Engineer: The target is beta-hydroxyacyl-ACP dehydratase from Cytophagales: MLTTTALPHPAELLPHRHPMLLLDTIQTYTPGESVTAATFVHPETIFFEGHFPGEPILPGVILVEMMFQTCGLFGRLEGLQNAQAGEVRQIKSGRAIKIDTLTFNEPVLPNDHLLITAVFSHKLLNFSVFNARVDIAGRGRTAARGTVTVLINP

The starting binder is a nanobody: QVQLVESGGGLVQPGGSLRLSCVASGFTFDPDTIDFMGWFRQAPGKEREGLSRILLSSSGFTSYSDSVKGRFTISRDNAKNTVYLQMNSLKPEDTAVYYCARGSQRLDGWGWSYYWGQGTQVTVSS

Predicted starting complex, target first:
Amino acid sequence: MLTTTALPHPAELLPHRHPMLLLDTIQTYTPGESVTAATFVHPETIFFEGHFPGEPILPGVILVEMMFQTCGLFGRLEGLQNAQAGEVRQIKSGRAIKIDTLTFNEPVLPNDHLLITAVFSHKLLNFSVFNARVDIAGRGRTAARGTVTVLINP
Amino acid sequence: QVQLVESGGGLVQPGGSLRLSCVASGFTFDPDTIDFMGWFRQAPGKEREGLSRILLSSSGFTSYSDSVKGRFTISRDNAKNTVYLQMNSLKPEDTAVYYCARGSQRLDGWGWSYYWGQGTQVTVSS
């Protein structure tokens, strides 16, 4: 049997599940550099409930969570490239601990298609820093961007 | 009981090919883990080096180290619980003991645990 090079589904790499698994697919992965995920903003998602009555707009905190999950995808994919033998660690996972220079540029609406890109900047000890952004593919517009710091706690 | 058994090593000339096989037994499916099988090698005086991995999930995602990308191909046959490493365009620097490994990491955790085969010698020499 020949293997094909297919990118994993985000559920294969992240512990998140419905409704908090926010990414549908991994579009591209450049080892050591970046990952881009994609998601469709379904008009019936629970995140529109109450936000806002008669005017559905995806909350900005959901865009931030998408950026965090995309950074997590990068960390998992990098681990598959570089895993070392024999490690058994405590049951803590990596988590985003801050986002700097966060801006929201465009509202995200029902039926939007989003691309979420995390570009690796640098690593210091247990911290990894990313420049992350959310783009609205069909409208050619950026919805959000920020600098994300992730702590991978051993 | 978990076991990994490699085969297919040997002596080959530069530019040649070999195909390694690894038969796995005793593993239990766990939906809360990321599992792969893969190939590592260790040359005399060097640290063990990861070469290629294949996820055991439905995607079958593969990864390769830069030293072997384009020359080596990992594949699996789930019915036979077997993983293969096709090694082409072999060079003298590929001489090493090659190990099959199965790695697991919890989805909510950090760090890999490994099960190792005994290793098989590959020697690339004129």
């Amino acid at each position: 049997m020949l293997t094909t090079t297919a990118l994993p589904h985000p559920a294969e790499l992240l512990p998140h599940r419905h409704p908090m698994l926010l990414l549908d697919t991994i579009q591209t992965y450049t080892p050591g550099e970046s990952v881009t995920a994609a998601t469709f903003v379904h008009p019936e998602t629970i995140f529109f409930e109450g936000h806002f009555p008669g005017e559905p707009i995806l909350p900005g905190v959901i865009l931030v969570e998408m950026m965090f999950q995309t950074c997590g995808l990068f960390g998992r994919l990098e681990g598959l490239q570089n895993a070392q033998a024999g490690e058994v660690r405590q049951i803590k996972s990596g988590r985003a601990i801050k986002i700097d220079t966060l801006t929201f540029n465009e509202p995200v609406l029902p039926n939007d298609h989003l691309l979420i890109t995390a570009v690796f900047s640098h690593k210091l000890l247990n911290f990894s820093v990313f420049n992350a952004r959310v783009d609205i593919a069909g409208r050619g517009r950026t919805a959000a961007r920020g600098t994300v710091t992730v702590l991978i706690n051993p | 009981q978990v076991q990994l058994v490699e085969s297919g090593g040997g002596l080959v000339q530069p530019g040649g090919s070999l195909r390694l096989s690894c038969v796995a037994s005793g593993f239990t499916f766990d939906p809360d883990t990321i599992d792969f099988m893969g190939w590592f090698r260790q040359a005399p005086g060097k640290e063990r080096e990861g070469l290629s991995r294949i996820l055991l999930s439905s995607s079958g995602f593969t990864s390769y180290s830069d030293s072997v990308k384009g020359r080596f191909t990992i594949s699996r046959d789930n019915a036979k619980n077997t993983v293969y490493l096709q090694m082409n365009s072999l060079k003298p620097e590929d001489t090493a003991v090659y190990y099959c490994a199965r790695g697991s990491q919890r989805l909510d955790g950090w760090g890999w645990s490994y099960y190792w085969g005994q290793g098989t010698q590959v020697t690339v020499s004129s």

Where does it sit?

Analyst: Its CDR2 covers the target's hydrophobic Leu7, Pro8, Leu77 and Leu80 and hydrogen-bonds to nearby Glu12, while CDR3 reaches target Leu13, Pro15, Arg76 and Gly86. Numbering is sequential along each chain, with no antibody scheme. All structures and outcomes here are computed, and none has experimental support.

Engineer: What does Ser59→Asn + Ser113→Ile do to the binder?

Analyst: Ser59 rests against target Pro8 and hydrogen-bonds to Glu12, while Ser113 grazes target Glu87. The pair is expected to reduce affinity, so the starting design remains the parent. The variant has no reliable placement, and either change could be responsible.

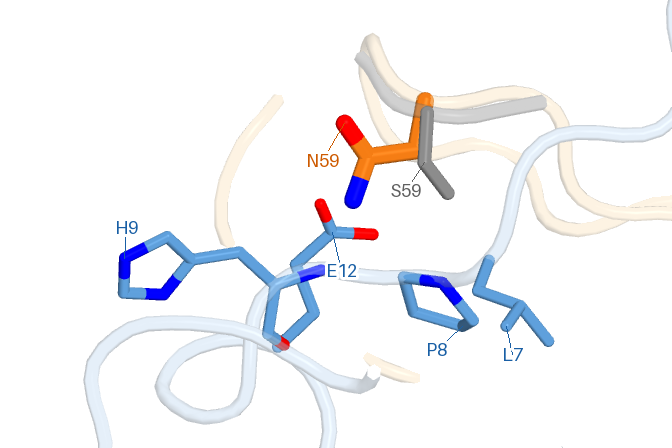
Ser59→Asn is overlaid on the parent's pose near target Pro8 and Glu12, with the old side chain gray, the new one orange and target residues blue. Dashes in these pictures mark polar contacts in a single prediction; the description keeps to bonds found in a majority of the models.

Engineer: What about Phe61→Asp + Trp112→Leu?

Analyst: Phe61 in CDR2 covers target Leu7, Pro8, Leu77 and Leu80, and Trp112 in CDR3 also touches Leu80. Predicted affinity falls, and no dependable pose emerges. Burying a carboxylate among leucines is probably costly, though the changes aren't separated.

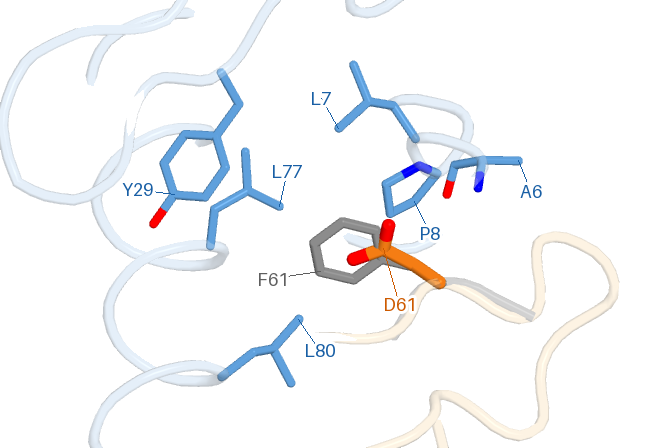
Phe61→Asp is overlaid on the parent's pose beside target Leu7, Pro8, Leu77 and Leu80.

Engineer: And Gly60→Pro + Phe61→Trp?

Analyst: Gly60 only brushes target Thr4, while Phe61 occupies that hydrophobic patch. This round is predicted to be damaging, leaving the binder's position uncertain. Proline may strain the loop, or the larger indole may fit poorly.

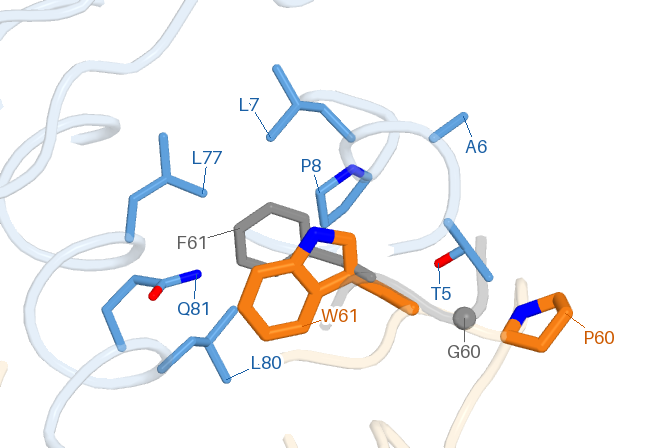
Gly60→Pro + Phe61→Trp is shown with target Leu7, Pro8, Leu77 and Leu80.

Engineer: How does Phe36→Tyr fare?

Analyst: Phe36, in CDR1, makes only glancing contact with target Leu80. Predicted affinity rises sharply, and this becomes the parent. Tyr36 hydrogen-bonds to the backbone of target Arg89 and lies against Ile91, so the added hydroxyl plausibly helps secure that loop. Binder Tyr114 also gains contact with Arg89, although Ile34 and Gln105 give up interactions with target Arg76, and Arg53 with target Ala83.

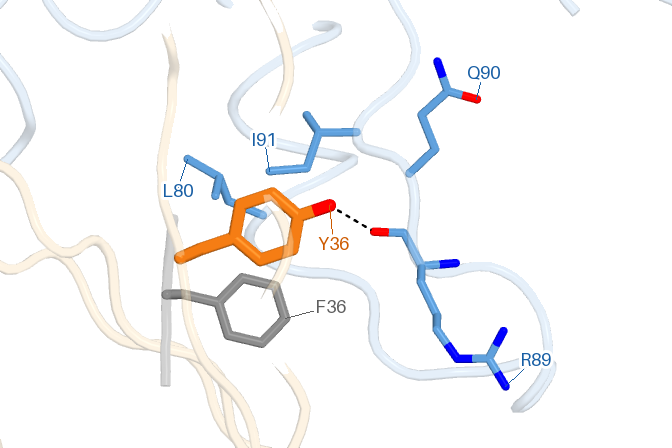
Phe36→Tyr is shown with target Leu80, Arg89, Gln90 and Ile91.

Engineer: What happens with Leu55→Asn?

Analyst: Leu55, in CDR2, nestles against target Pro8 and Leu80. Computed binding goes down steeply, and the parent stays. No convincing complex forms, probably because a polar amide is a poor substitute for leucine against two nonpolar side chains.

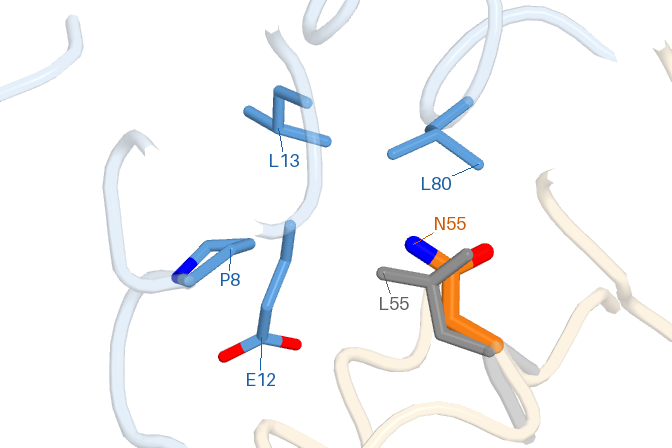
Leu55→Asn is overlaid on the parent's pose near target Pro8 and Leu80.

Engineer: And Trp112→Glu?

Analyst: In this parent, Trp112 touches and hydrogen-bonds to target Gln90. The change is predicted to be tolerated, with no clear gain, and isn't kept. Glu112 forms a salt bridge with target Arg89, and binder Tyr114 and Trp116 reach target Val88, but Tyr36 loses its hydrogen bond. The gains and losses may cancel.

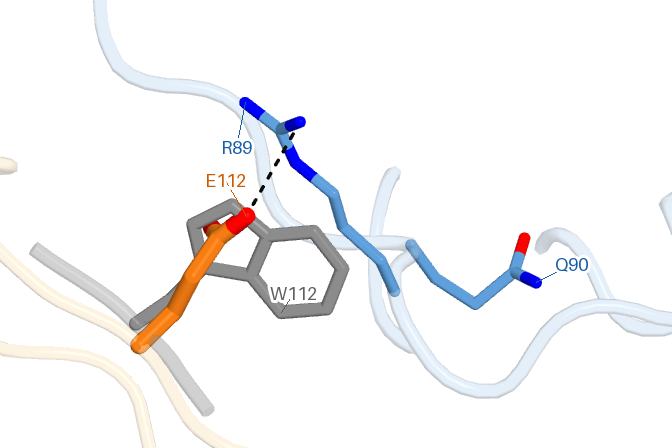
Trp112→Glu is shown with target Arg89 and Gln90.

Engineer: What comes of Ser58→Gly + Asp108→Pro?

Analyst: Ser58 hydrogen-bonds to target Glu12, and Asp108 in CDR3 skims target Pro15. Together the changes are expected to reduce affinity greatly, and the pose becomes unreliable. Glycine removes a hydroxyl and proline restricts the backbone, either of which could matter.

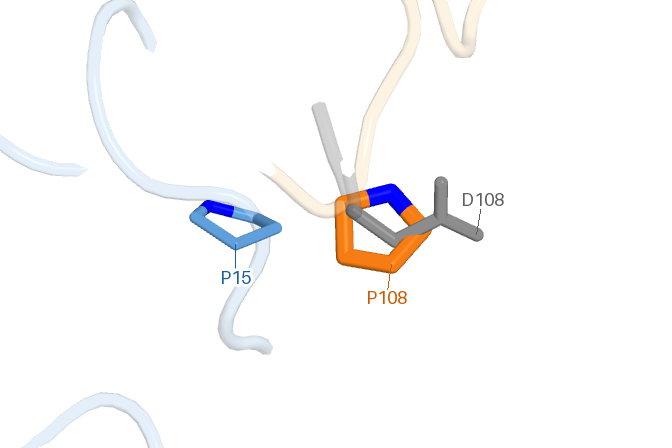
Asp108→Pro is shown beside target Pro15.

Engineer: How about Phe61→Val + Tyr114→Trp?

Analyst: Phe61 covers the target's leucine patch, and Tyr114 in CDR3 leans on target Arg89. Predicted affinity falls a long way, with no trustworthy pose. Valine is hydrophobic but may be too short to span the patch, although the bulkier Trp114 could also contribute.

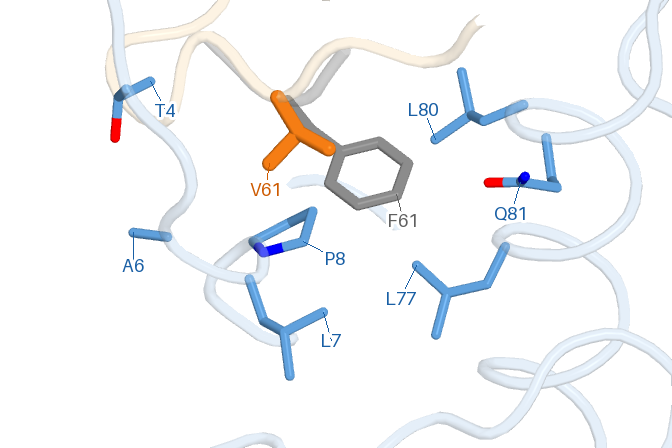
Phe61→Val is overlaid on the parent's pose among target Leu7, Pro8, Leu77 and Leu80.

Engineer: What does Ser59→Pro do?

Analyst: Ser59 touches target Pro8 and here hydrogen-bonds to Glu12 through both backbone and side chain. The change is predicted to be severely damaging, and the binder cannot be placed with confidence. Proline has neither a hydroxyl nor a backbone NH, so it likely forfeits both bonds and may distort the turn.

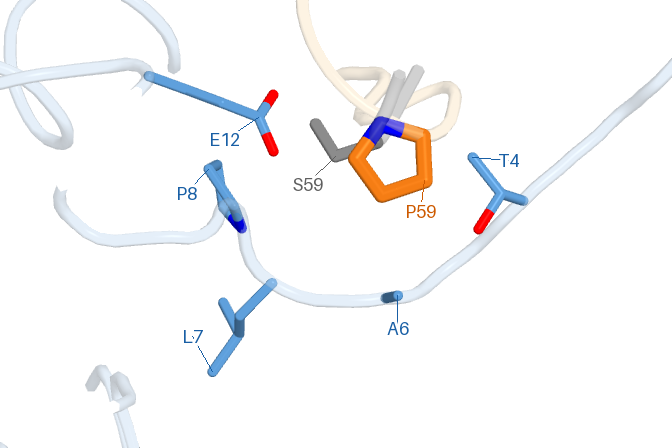
Ser59→Pro is overlaid on the parent's pose near target Pro8 and Glu12.

Engineer: And Phe61→Asp + Tyr114→Val?

Analyst: These rings contact the target's leucine patch and Arg89, respectively. Computed binding goes down heavily, without a settled pose. A charge on the hydrophobic patch is again a plausible cause, but it again comes with a second change.

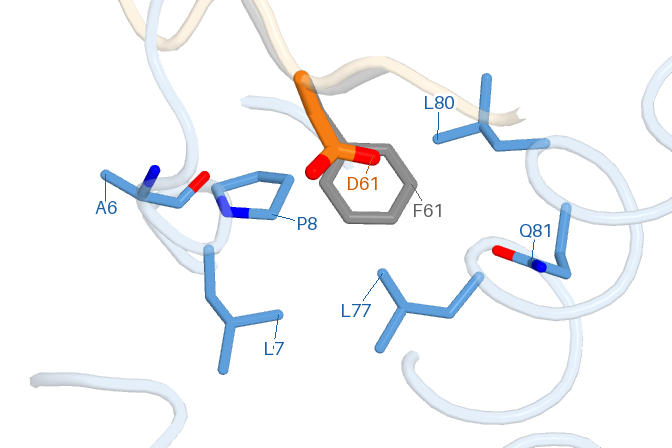
Phe61→Asp is overlaid on the parent's pose by target Leu7, Pro8, Leu77 and Leu80.

Engineer: What about Gly60→Pro + Trp112→Glu?

Analyst: Gly60 has no consistent partner, while Trp112 engages target Gln90. Predicted affinity is essentially unchanged, so the parent stays. Pro60 grazes target Thr5 and Ala6, and Glu112 finds no lasting contact this time. Binder Tyr36 and Phe40 gain packing around target Val88, perhaps offsetting Ser59's lost Pro8 contact and side-chain bond to Glu12. This tolerance hints that Trp61 was the trouble in the earlier pairing with Pro60, though the parent differs.

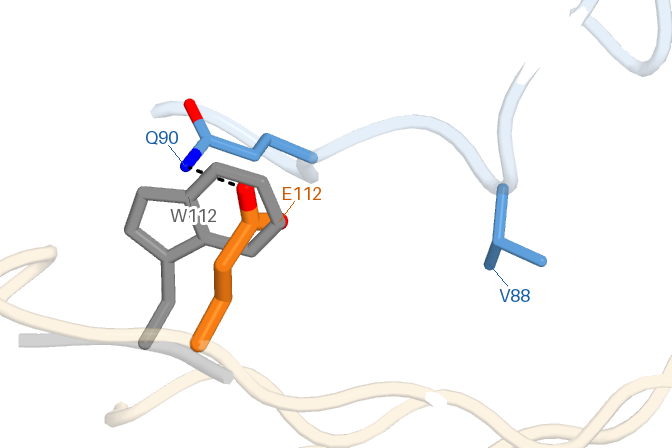
Trp112→Glu is shown with target Val88 and Gln90.

Engineer: How does Ser59→Tyr + Gln105→Lys turn out?

Analyst: Ser59 engages target Pro8 and Glu12. Gln105, in CDR3, lies against target Gln90 and Ile91 and bonds to the latter's backbone. The pair is expected to reduce affinity drastically, and no credible arrangement emerges. Tyrosine may crowd the turn, or lysine may fail to replace the amide's interactions.

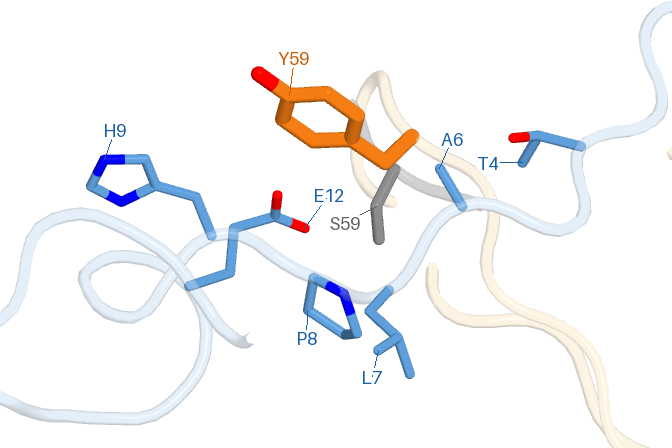
Ser59→Tyr is overlaid on the parent's pose near target Pro8, His9 and Glu12.

Engineer: And Phe29→Tyr + Leu107→Lys?

Analyst: Binder Phe29, in CDR1, has no regular target contact. Leu107 lies along target Leu13, Leu14 and Pro15, its backbone bonded to Arg76. This round is predicted to be advantageous and gives the new parent. Lys107 keeps those contacts, touches target Glu12 and hydrogen-bonds to the backbone of Ala11, despite the like charge of target Arg17 nearby. Binder Asp32 forms a salt bridge with Arg17, Pro31's backbone bonds to it, and Ile34 meets target Leu13. Gln105's bond to Ile91 and Tyr114's contact with Arg89 disappear. Lysine plausibly preserves leucine's packing while adding a polar tip, but binder Tyr29, still without a partner, could help by shaping CDR1.

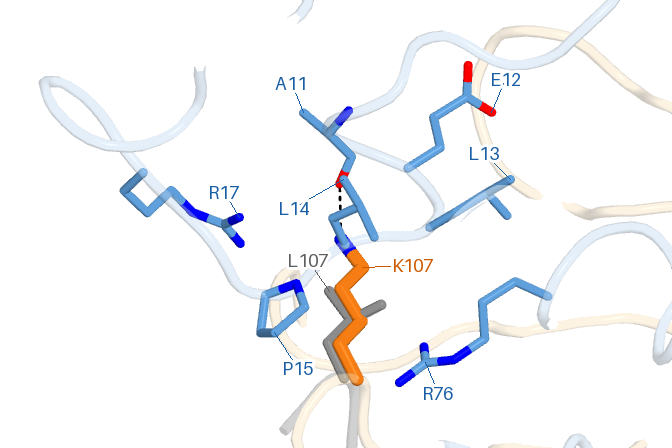
Leu107→Lys is shown with target Ala11 through Pro15, Arg17 and Arg76.

Engineer: What follows from Ser57→Leu + Phe61→Leu?

Analyst: Ser57 touches and hydrogen-bonds to target Glu12, and Phe61 now reaches target Thr5 and Tyr29 as well as its usual patch. Predicted affinity falls sharply, leaving no reliable pose, and neither change is kept. Losing the hydroxyl, the flat ring or both may explain it.

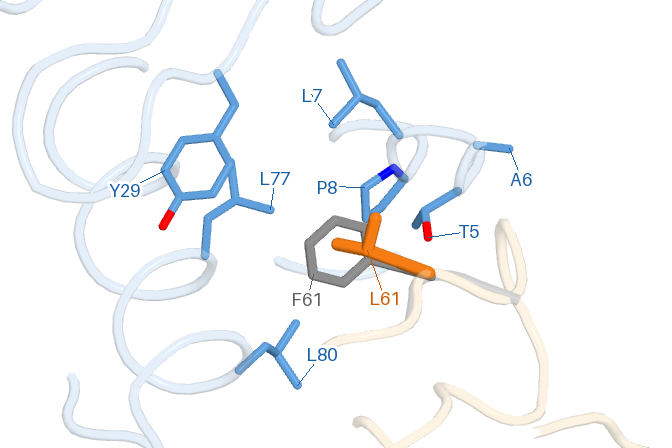
Phe61→Leu is overlaid on the parent's pose among target Leu7, Pro8, Tyr29, Leu77 and Leu80.

Engineer: How about Arg53→Val + Trp110→Phe?

Analyst: Arg53, in CDR2, bonds to the backbone of target Gly79 and touches Leu80 and Ala83. Trp110, in CDR3, has no persistent contact. The pair is expected to enhance affinity greatly and is carried forward. Val53 rests against target Asn82, while Phe110 remains unengaged. The binder's framework gains hydrogen bonds from Arg48 to the backbone of target Gly86 and from Leu51's backbone to Asn82. Tyr36 adds contact with target Leu80, while Gln105 loses its packing against Gln90. The smaller valine may let the target loop settle closer, though its effect isn't isolated.

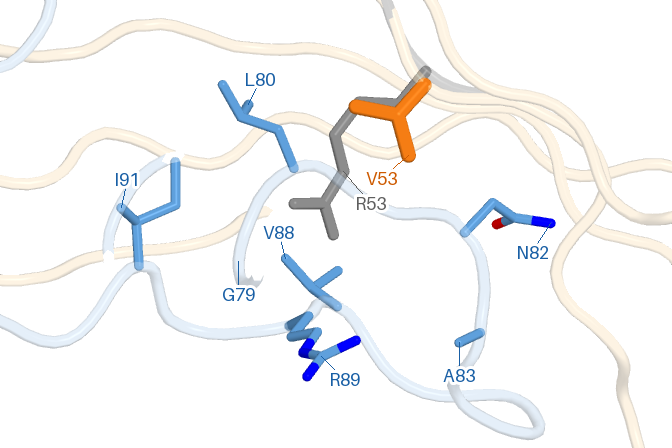
Arg53→Val is shown with target Gly79, Leu80, Asn82 and Ala83.

Engineer: Which design is best overall?

Analyst: The one carrying Phe29→Tyr + Phe36→Tyr + Arg53→Val + Leu107→Lys + Trp110→Phe, with a confidently modelled interface and predicted binding far above the start: QVQLVESGGGLVQPGGSLRLSCVASGFTYDPDTIDYMGWFRQAPGKEREGLSVILLSSSGFTSYSDSVKGRFTISRDNAKNTVYLQMNSLKPEDTAVYYCARGSQRKDGFGWSYYWGQGTQVTVSS

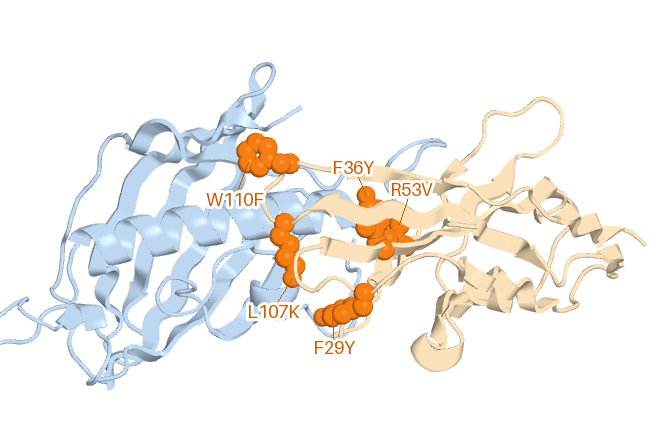
The whole final complex shows the target in pale blue, the binder in pale orange and side chains that differ from the start as orange spheres.

Engineer: So what does this target want from a binder?

Analyst: The predictions favor hydrophobic cover for the target's Leu7, Pro8, Leu77 and Leu80, supplied by binder Leu55 and Phe61, beside small hydrogen-bond donors at binder positions 57 to 59 for target Glu12. They favor tyrosine at 36, reaching the backbone of target Arg89. On the evidence of paired changes, they also favor a long side chain with a donor tip at 107, along target Ala11 to Pro15, and a compact one at 53, beside target Asn82. Position 112 is more permissive, though a salt bridge there brings no net predicted gain.

They argue against a polar amide at 55 and proline at 59, and less directly against larger residues at 59. Every replacement of Phe61 accompanies lower predicted affinity, always alongside another change, so keeping that ring is the cautious choice.